# Fitting a nanobody to a bacterial PilZ domain protein

A methionine lay on a strand of the target, a bacterial PilZ domain-containing protein, amid a site of hydrophobic and positively charged side chains. The binder was a nanobody of 112 residues. All structures and binding outcomes here came from computed models of the interface, and none was measured.

Target sequence: MADSVDSMEKRRHQRRKVKITALLKMGIYLSGRGYAKDISLSGMCLVAPNLFKFIKQSQINDYLGAHIRIMFPSHALTVTGTLVRIDSAKGEGALAITNTSNDDAWQNICSG

Starting nanobody: EVQLVESGGGLVQAGGSLRLSCVASGIIIDDFAVAWYRQPPGNERDWVATIFGSETFYADSVKGRFTVSRDNAKNTLYLQMNSLEPEDTATYYCWDPPRQIWGQGTLVTVSS

Predicted complex (target, then binder):
């Protein structure tokens, strides 16, 4: 009947494959257009070659933990979080979510 | 009271230009993302343009024709619309995502 704590936590990390246009901002000067390729309640993977492909391998550790802000125009929704992984060869970054502008809307998008 | 007020809409011939304004009162428009959306008659609200820090982003359908800008001293967001076409007919809204505030809208009608 009621889900266990482990089942609830598992659903928070369950990734849904998507392709949702995203506008990204890191700090004052780094911004770009990309898309989310998968999402969950706790995180997402972003594809933004114009931002991530130009981060040198020697610089990756400088950006891990960086605060990143995302706008999804199609959903009029913003999400913020921290970078936890960068794959500069693929132009991808993974984000751990810390806040959304509308938690219910985010939950609905994640459940499809 | 917190408000966003759009103005500058009206009837214009195809090929013409209009400049829309969105004045905020009771708040200072956040630098994160301030955006224009439009709702064509009988359709859902579509994204038009976003200012995201110092960067601007546009929907493909308006790129090259529309320019979004901001005057922080006047707490005002602008949308310059050039080379208007009948499919640009819509109610135009500004949006402040951190506060989830929408304006009342301003109607643009483009006649052939």
């Amino acid at each position: 009947m009621a889900d266990s704590v482990d089942s609830m936590e598992k659903r928070r990390h369950q990734r849904r494959k998507v392709k949702i246009t995203a506008l990204l901002k890191m700090g004052i000067y780094l911004s770009g257009r990309g898309y989310a390729k998968d999402i969950s309640l706790s995180g997402m993977c972003l594809v933004a070659p114009n931002l991530f492909k130009f981060i040198k391998q020697s610089q990756i550790n400088d950006y891990l933990g960086a605060h990143i802000r995302i706008m999804f125009p199609s959903h009029a929704l913003t999400v913020t979080g921290t970078l936890v992984r960068i794959d500069s060869a693929k132009g991808e970054g993974a984000l751990a979510i810390t806040n959304t502008s509308n938690d219910d809307a985010w939950q609905n998008i994640c459940s499809g | 009271e917190v408000q966003l007020v759009e103005s500058g809409g009206g009837l214009v011939q195809a090929g013409g230009s209009l400049r829309l304004s969105c004045v905020a009162s009771g708040i200072i428009i956040d630098d994160f993302a301030v955006a224009w959306y439009r709702q064509p008659p009988g359709n859902e609200r579509d994204w038009v343009a976003t200012i995201f820090g110092s960067e601007t982003f546009y929907a493909d359908s308006v790129k090259g024709r529309f320019t979004v800008s901001r005057d922080n001293a006047k707490n005002t967001l602008y949308l310059q619309m050039n080379s208007l076409e009948p499919e640009d007919t819509a109610t135009y809204y500004c949006w402040d995502p951190p506060r989830q505030i929408w304006g009342q809208g301003t109607l643009v009608t483009v006649s052939s």

Numbering ran sequentially along each chain, without an antibody scheme. At the start, the binder's Y37 and W95 lay against the target's M71 and A76, while its T50, F52 and F57 gathered around the target's L23. Each mutant was built on the best design so far, the current lead, and compared with it. Swapped positions always belonged to the binder, and the residues they touched to the target.

## 1. Positions 31 and 55

The first mutant combined D to W at position 31 in CDR1 with E to L at position 55 in CDR2. D31 had grazed K25, and E55 had grazed S31. Upon these swaps, the complex was predicted to form less readily, and the starting design stayed. No reliable pose emerged. Losing two acids near a lysine may have been costly, but neither swap was tested alone.

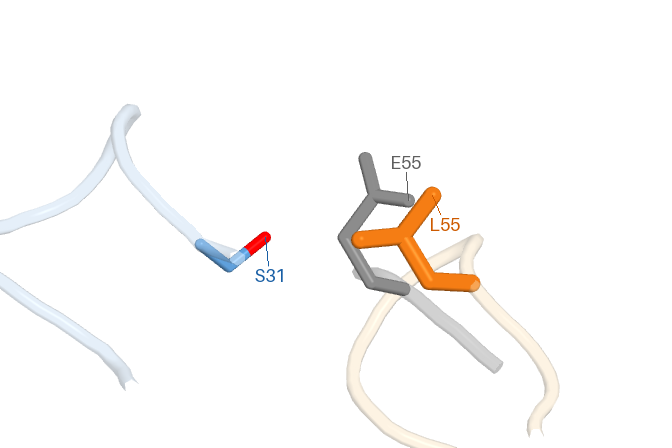
E to L at position 55 beside the target's S31, with the old side chain gray, the new one orange and target residues blue. Only one of the repeated predictions is pictured each time, with dashes for its possible hydrogen bonds; some don't hold up in repeat predictions, and the text doesn't count them.

## 2. Positions 31, 32, 50 and 57

The swaps were D to L at position 31, F to Y at 32, T to V at 50 and F to S at 57. D31 had skimmed K25 and F32 had rested on R69; T50 and F57 had shared L23, with F57 also reaching G32 and R33. Binding was evaluated in the model, where the set hurt it, and the mutant was dropped. Its placement was uncertain. Serine could hardly cover a leucine as a ring did, which offered one possible explanation.

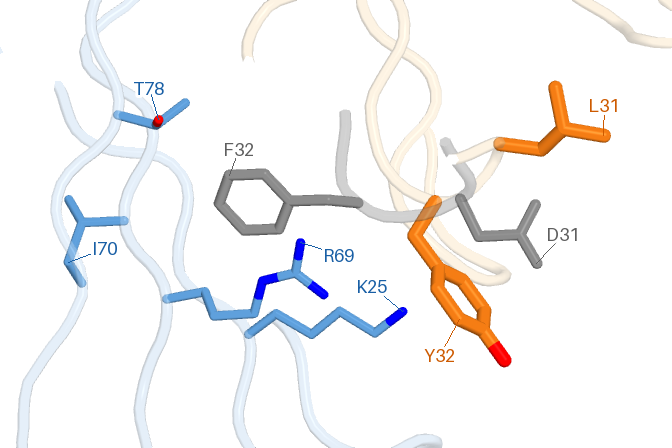
F to Y at position 32 and D to L at 31, overlaid on the earlier pose near the target's K25, R69, I70 and T78.

## 3. Position 55

The only swap was E to D at position 55, where glutamate had just brushed S31. Relative to the current lead, predicted binding improved, and D55 was carried forward. Aspartate kept the charge on a shorter side chain and touched S31 just as lightly, so the contacts did not explain the gain.

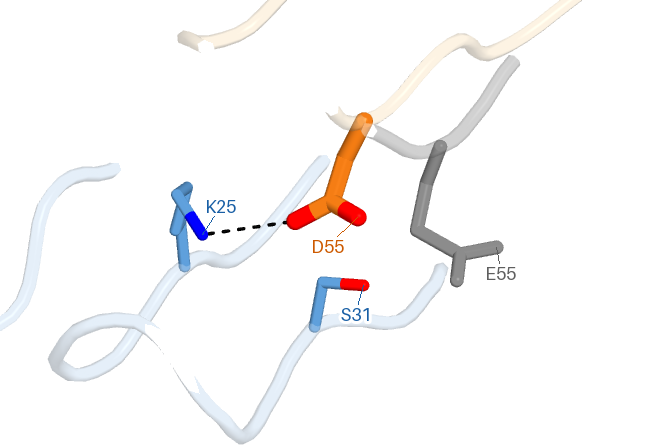
E to D at position 55 near the target's K25 and S31.

## 4. Positions 50, 57, 95 and 98

This mutant carried T to F at position 50, F to S at 57, W to L at 95 and P to Q at 98. T50 had touched L23 and M71, and F57 had touched L23 and G32. In CDR3, W95 had covered M71 and A76, while P98 had grazed S101. Per the model, these swaps probably lowered affinity, and they were discarded. The complex could not be placed with confidence. Removing two packing rings while crowding position 50 may have spoiled the fit.

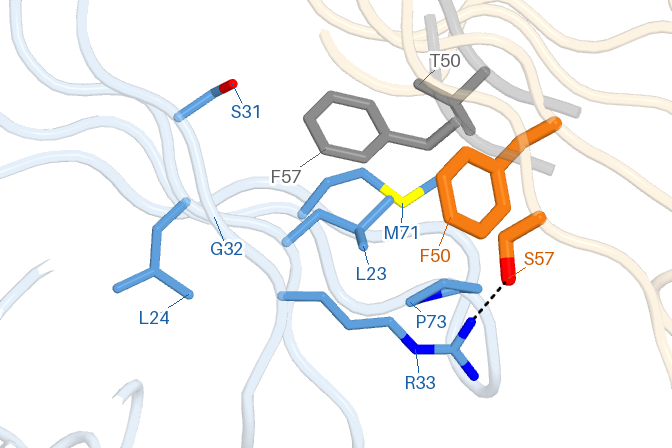
T to F at position 50 and F to S at 57, with target residues including L23, G32, R33 and M71.

## 5. Positions 31, 55, 57 and 100

Here the swaps were D to Y at positions 31 and 55, F to N at 57 and Q to Y at 100. The aspartates had lightly touched R69 and S31, respectively; F57 had lain on L23 and G32, and Q100 had hydrogen-bonded to S101. The combination was expected to weaken the complex greatly, so the current lead stood. No dependable pose was found, and lost charge, lost packing and added bulk could not be told apart as causes.

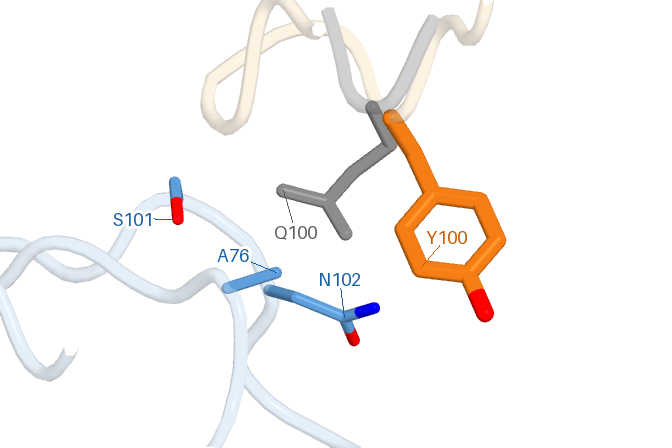
Q to Y at position 100, superimposed on the earlier pose beside the target's A76, S101 and N102.

## 6. Positions 31 and 52

D to P at position 31 accompanied F to W at position 52. D31 had scarcely reached R69, whereas F52 had packed against L23 and K25. With these swaps, the modelled complex formed more readily, and both entered the current lead.

W52 kept the old contacts and extended to R69, I70 and M71, although the binder's F57 left G32. P31 made no lasting contact. The broader indole ring, spanning two strands, was the likelier source of the gain, but an effect of proline on the loop remained possible.

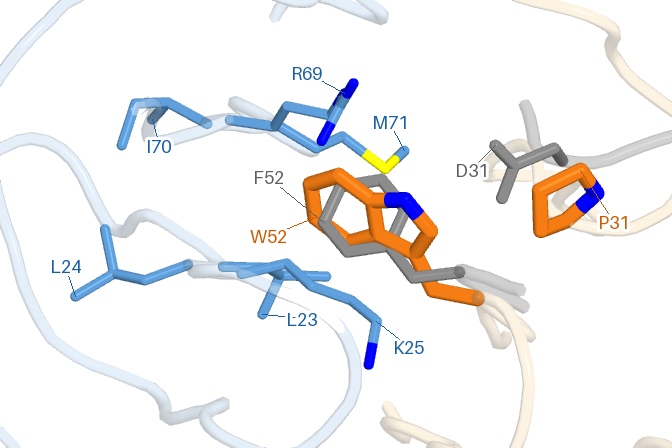
F to W at position 52 and D to P at 31, with the target's L23, L24, K25, R69, I70 and M71.

## 7. Positions 32, 33, 53 and 57

The swaps were F to S at position 32, A to I at 33, G to D at 53 and F to W at 57. By now F32 had no stable contact, nor had G53; A33 had grazed M71, and F57 had rested on L23. When binding was computed, the set helped, and all four swaps were kept.

I33 packed on M71, D53 formed a salt bridge with K25, and W57 spread across L23, S31 and R33. S32 stayed clear of the target, and the binder's W47 lost touch with L23. Both fuller packing and charge pairing could have contributed.

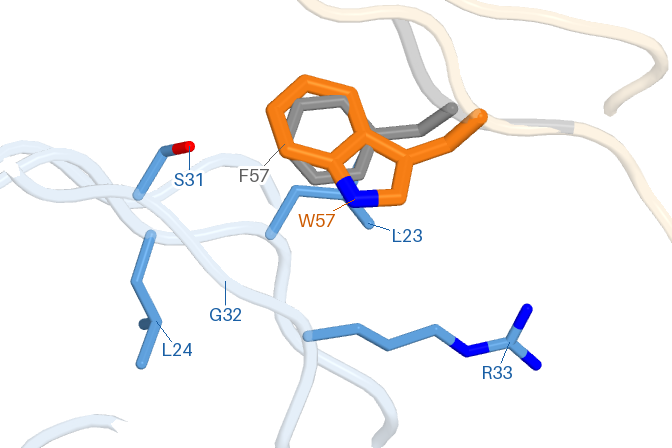
F to W at position 57 beside the target's L23, L24, S31, G32 and R33.

## 8. Positions 52, 53, 95 and 97

This mutant joined W to I at position 52, D to V at 53, W to Y at 95 and P to S at 97. W52 had spanned the L23 and M71 strands, D53 had paired with K25, W95 had touched M71, A76 and L77, and P97 had met T78. Against the current lead, predicted binding deteriorated sharply, and nothing was retained. The model settled on no trustworthy arrangement, plausibly because two large rings and a charge partner went at once.

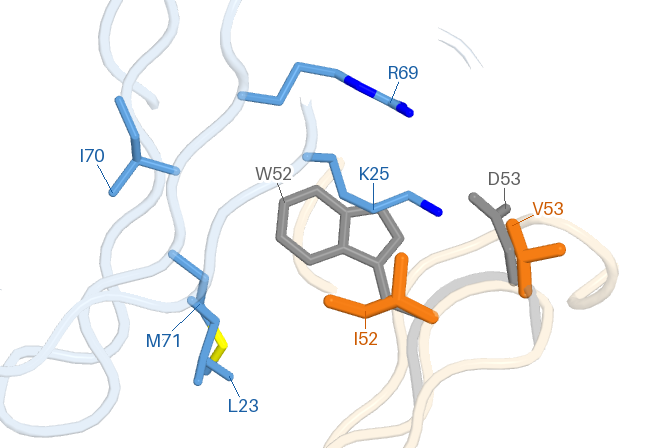
W to I at position 52 and D to V at 53, laid over the earlier pose with the target's L23, K25, R69, I70 and M71.

## 9. Positions 35 and 100

A to Y at position 35 was paired with Q to H at position 100. A35 had only skimmed M71, and Q100 had leaned on S101. According to the model, the pair probably cut affinity severely, and it was set aside. The binding geometry was unresolved. Tyrosine may have been too large for the space beside M71, though histidine could also have been responsible.

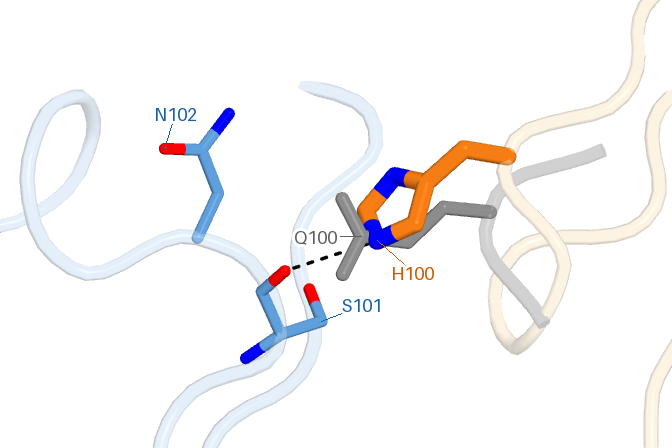
Q to H at position 100 next to the target's S101 and N102.

## 10. Position 58

The swap was Y to F at position 58, where tyrosine had made faint contact with R33. It was expected to leave the complex about as strong as before, so the current lead kept Y58. F58 hydrogen-bonded to R33 through its backbone, which suggested that the tyrosine hydroxyl mattered little.

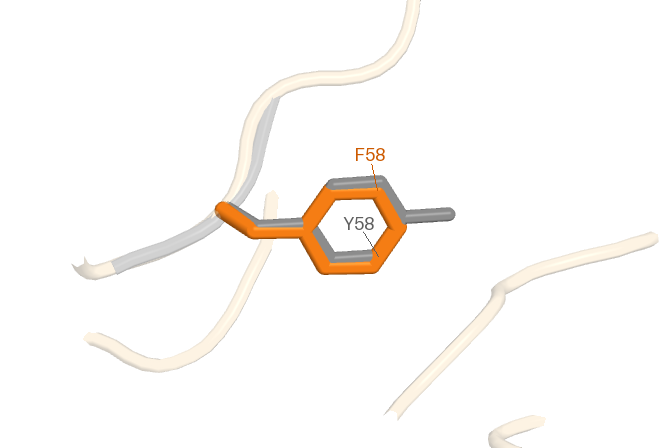
Y to F at position 58, with no target residue near enough to be drawn.

## 11. Positions 53 and 58

D to A at position 53 came with Y to H at position 58. D53 had held the salt bridge to K25, and Y58 had brushed R33. After these swaps, the complex was predicted to form less readily, and both were rejected.

A53 hardly reached K25, while H58 made a backbone hydrogen bond to R33. The binder's W52 also lost L23, and its W95 lost L77. Since position 58 had tolerated phenylalanine, the missing salt bridge was the more plausible cause, without being isolated.

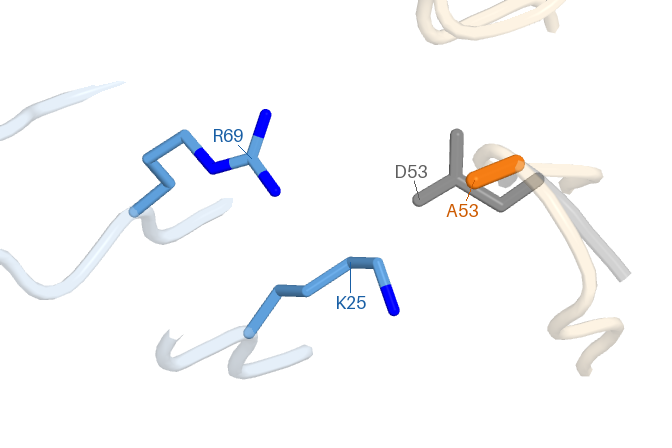
D to A at position 53 near the target's K25 and R69.

## 12. Positions 52 and 100

The swaps were W to D at position 52 and Q to H at position 100. W52 had covered L23, K25, R69, I70 and M71, and Q100 had packed against S101. In the computed assessment, the pair hurt binding badly, and the current lead remained.

D52 still touched K25 and gained a salt bridge with R69, but lost L23, I70 and M71. H100 merely grazed S101 and N102. A charge pair apparently could not replace broad hydrophobic cover, although H100, present in mutant 9 too, may have shared the blame.

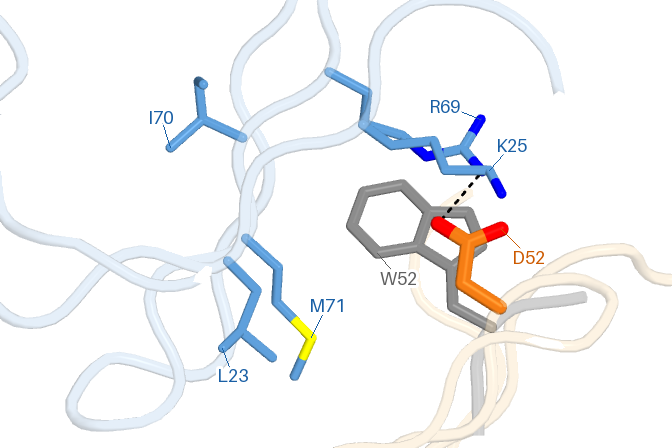
W to D at position 52 among the target's L23, K25, R69, I70 and M71.

## 13. Position 57

This mutant had W to F at position 57, where tryptophan had lain across L23, S31 and R33. Compared with the current lead, modelled binding persisted essentially unchanged, and W57 stayed.

F57 touched only L23. Elsewhere in the binder, W47 regained L23, D60 formed a salt bridge with R33, and W95 left L77. Either ring seemed adequate over the leucine, so the gain in mutant 7 probably owed more to its other swaps.

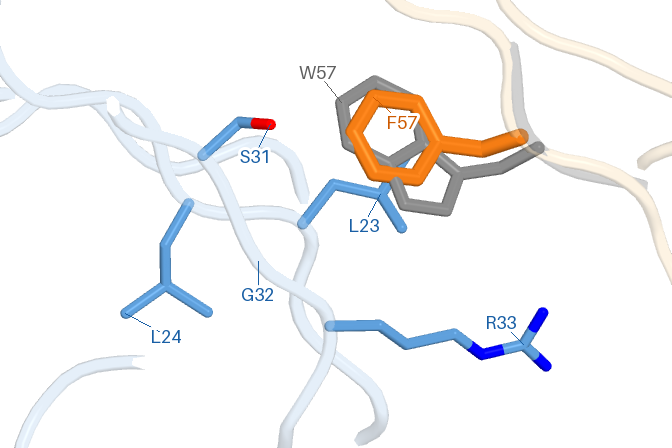
W to F at position 57, with the target's L23, L24, S31, G32 and R33.

## 14. Position 50

The swap was T to M at position 50, whose threonine had sat against L23 and M71. The model indicated that it probably lowered affinity, and T50 was retained.

M50 touched the same residues. The binder's W47 picked up L23, but its W57 lost R33 and its W95 lost L77. The longer side chain may have disturbed its neighbors without reaching any new surface.

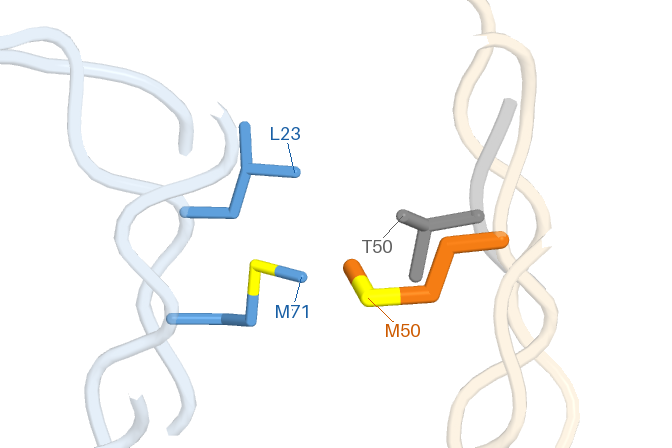
T to M at position 50 beside the target's L23 and M71.

## 15. Position 52

W to V at position 52 replaced the ring that had stretched from L23 and K25 to R69, I70 and M71. This was expected to weaken the complex drastically, and the current lead kept W52. No credible pose resulted. As a lone swap, it suggested that hydrophobicity was not enough here: the position seemed to need the breadth of an aromatic ring, which isoleucine and aspartate had also lacked.

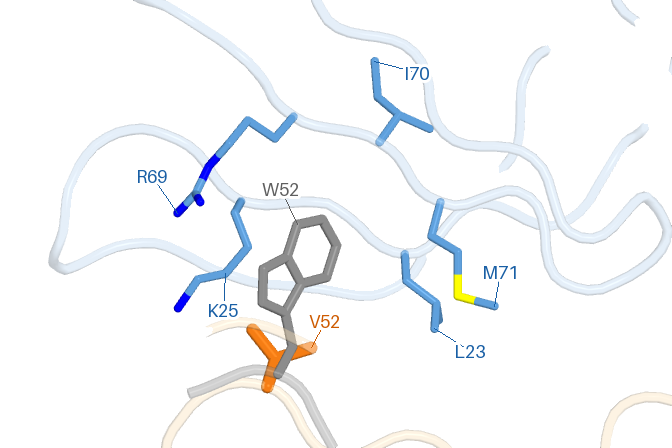
W to V at position 52, overlaid on the earlier pose with the target's L23, K25, R69, I70 and M71.

## 16. Position 97

The swap was P to E at position 97 in CDR3, where proline had packed on T78. Upon this change, the predicted complex formed more readily, and the mutant became the current lead.

E97 still packed on T78, but also hydrogen-bonded to it and formed a salt bridge with R69. Elsewhere in the binder, W52 gained L24, D55 met K25 and D60 paired with R33, while Y37 and T50 lost M71 and W95 lost L77. The carboxylate probably helped by engaging the arginine while leaving W52 in place.

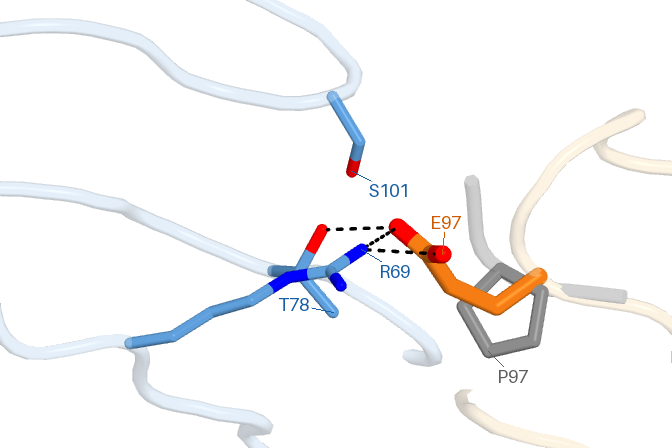
P to E at position 97 near the target's R69, T78 and S101.

## 17. Position 33

I to V at position 33 shortened a side chain that had packed against M71. Binding was again computed, and the swap hurt it, so I33 stayed.

V33 scarcely reached M71. The binder's W52 lost L24, and its E97 lost the salt bridge with R69. Isoleucine's extra carbon apparently filled space against the methionine and helped seat the surrounding contacts.

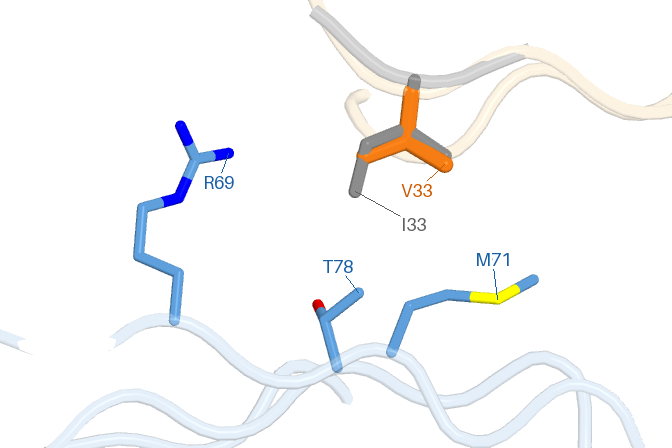
I to V at position 33, with the target's R69, M71 and T78.

## 18. Positions 57 and 58

W to F at position 57 was combined with Y to E at position 58. W57 had touched L23, S31 and R33, and the backbone of Y58 had hydrogen-bonded to R33. Relative to the current lead, predicted binding held about level, and neither swap was adopted.

F57 touched only L23, and E58 kept the backbone bond without forming a salt bridge. The binder's T50 regained M71, while its D55 stopped packing on K25. Position 58 again seemed to act through its main chain.

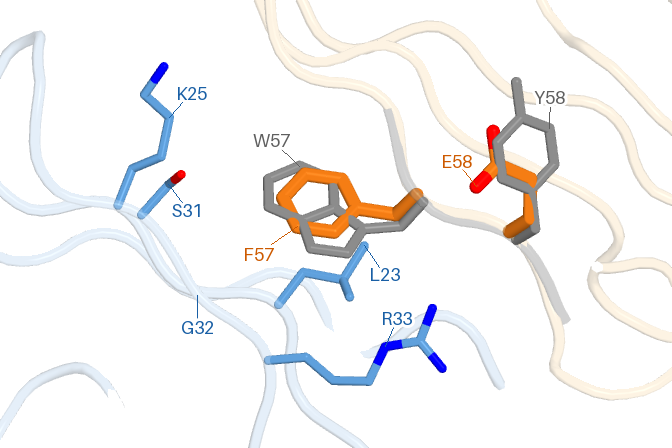
W to F at position 57 and Y to E at 58, with the target's L23, K25, S31, G32 and R33.

## The resulting design

Mutant 16 was the best overall, with a confidently modelled interface and predicted binding far better than at the start. It carried P31, S32, I33, W52, D53, D55, W57 and E97.

Final sequence: EVQLVESGGGLVQAGGSLRLSCVASGIIIDPSIVAWYRQPPGNERDWVATIWDSDTWYADSVKGRFTVSRDNAKNTLYLQMNSLEPEDTATYYCWDEPRQIWGQGTLVTVSS

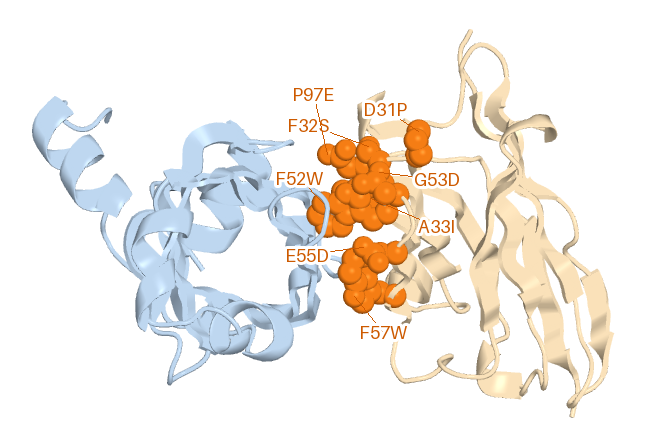
The whole final complex, with the target pale blue, the binder pale orange and side chains that differ from the start as orange spheres.

## What the target wanted

The predictions favored close hydrophobic cover over the target's L23 and M71. The binder's position 52 called for a broad ring, best supplied by tryptophan, with isoleucine at 33 against M71, a compact threonine at 50, and either tryptophan or phenylalanine at 57. The binder's Y37, W47, W95 and W102 covered the adjoining patch of M71, P73 and A76, though none was tested alone.

Around this center, the models favored acids facing the target's basic residues: the binder's D53 and D55 paired with K25, its E97 with R69, and its framework D60 with R33. Position 58 bonded through its backbone and appeared tolerant of different side chains.

The predictions argued against a small side chain at 52, shortening I33 or lengthening T50. On the weaker evidence of combined swaps, they also discouraged removing the acids at 53 and 55, losing the ring at 57, shrinking W95, adding bulk at 35 or replacing Q100.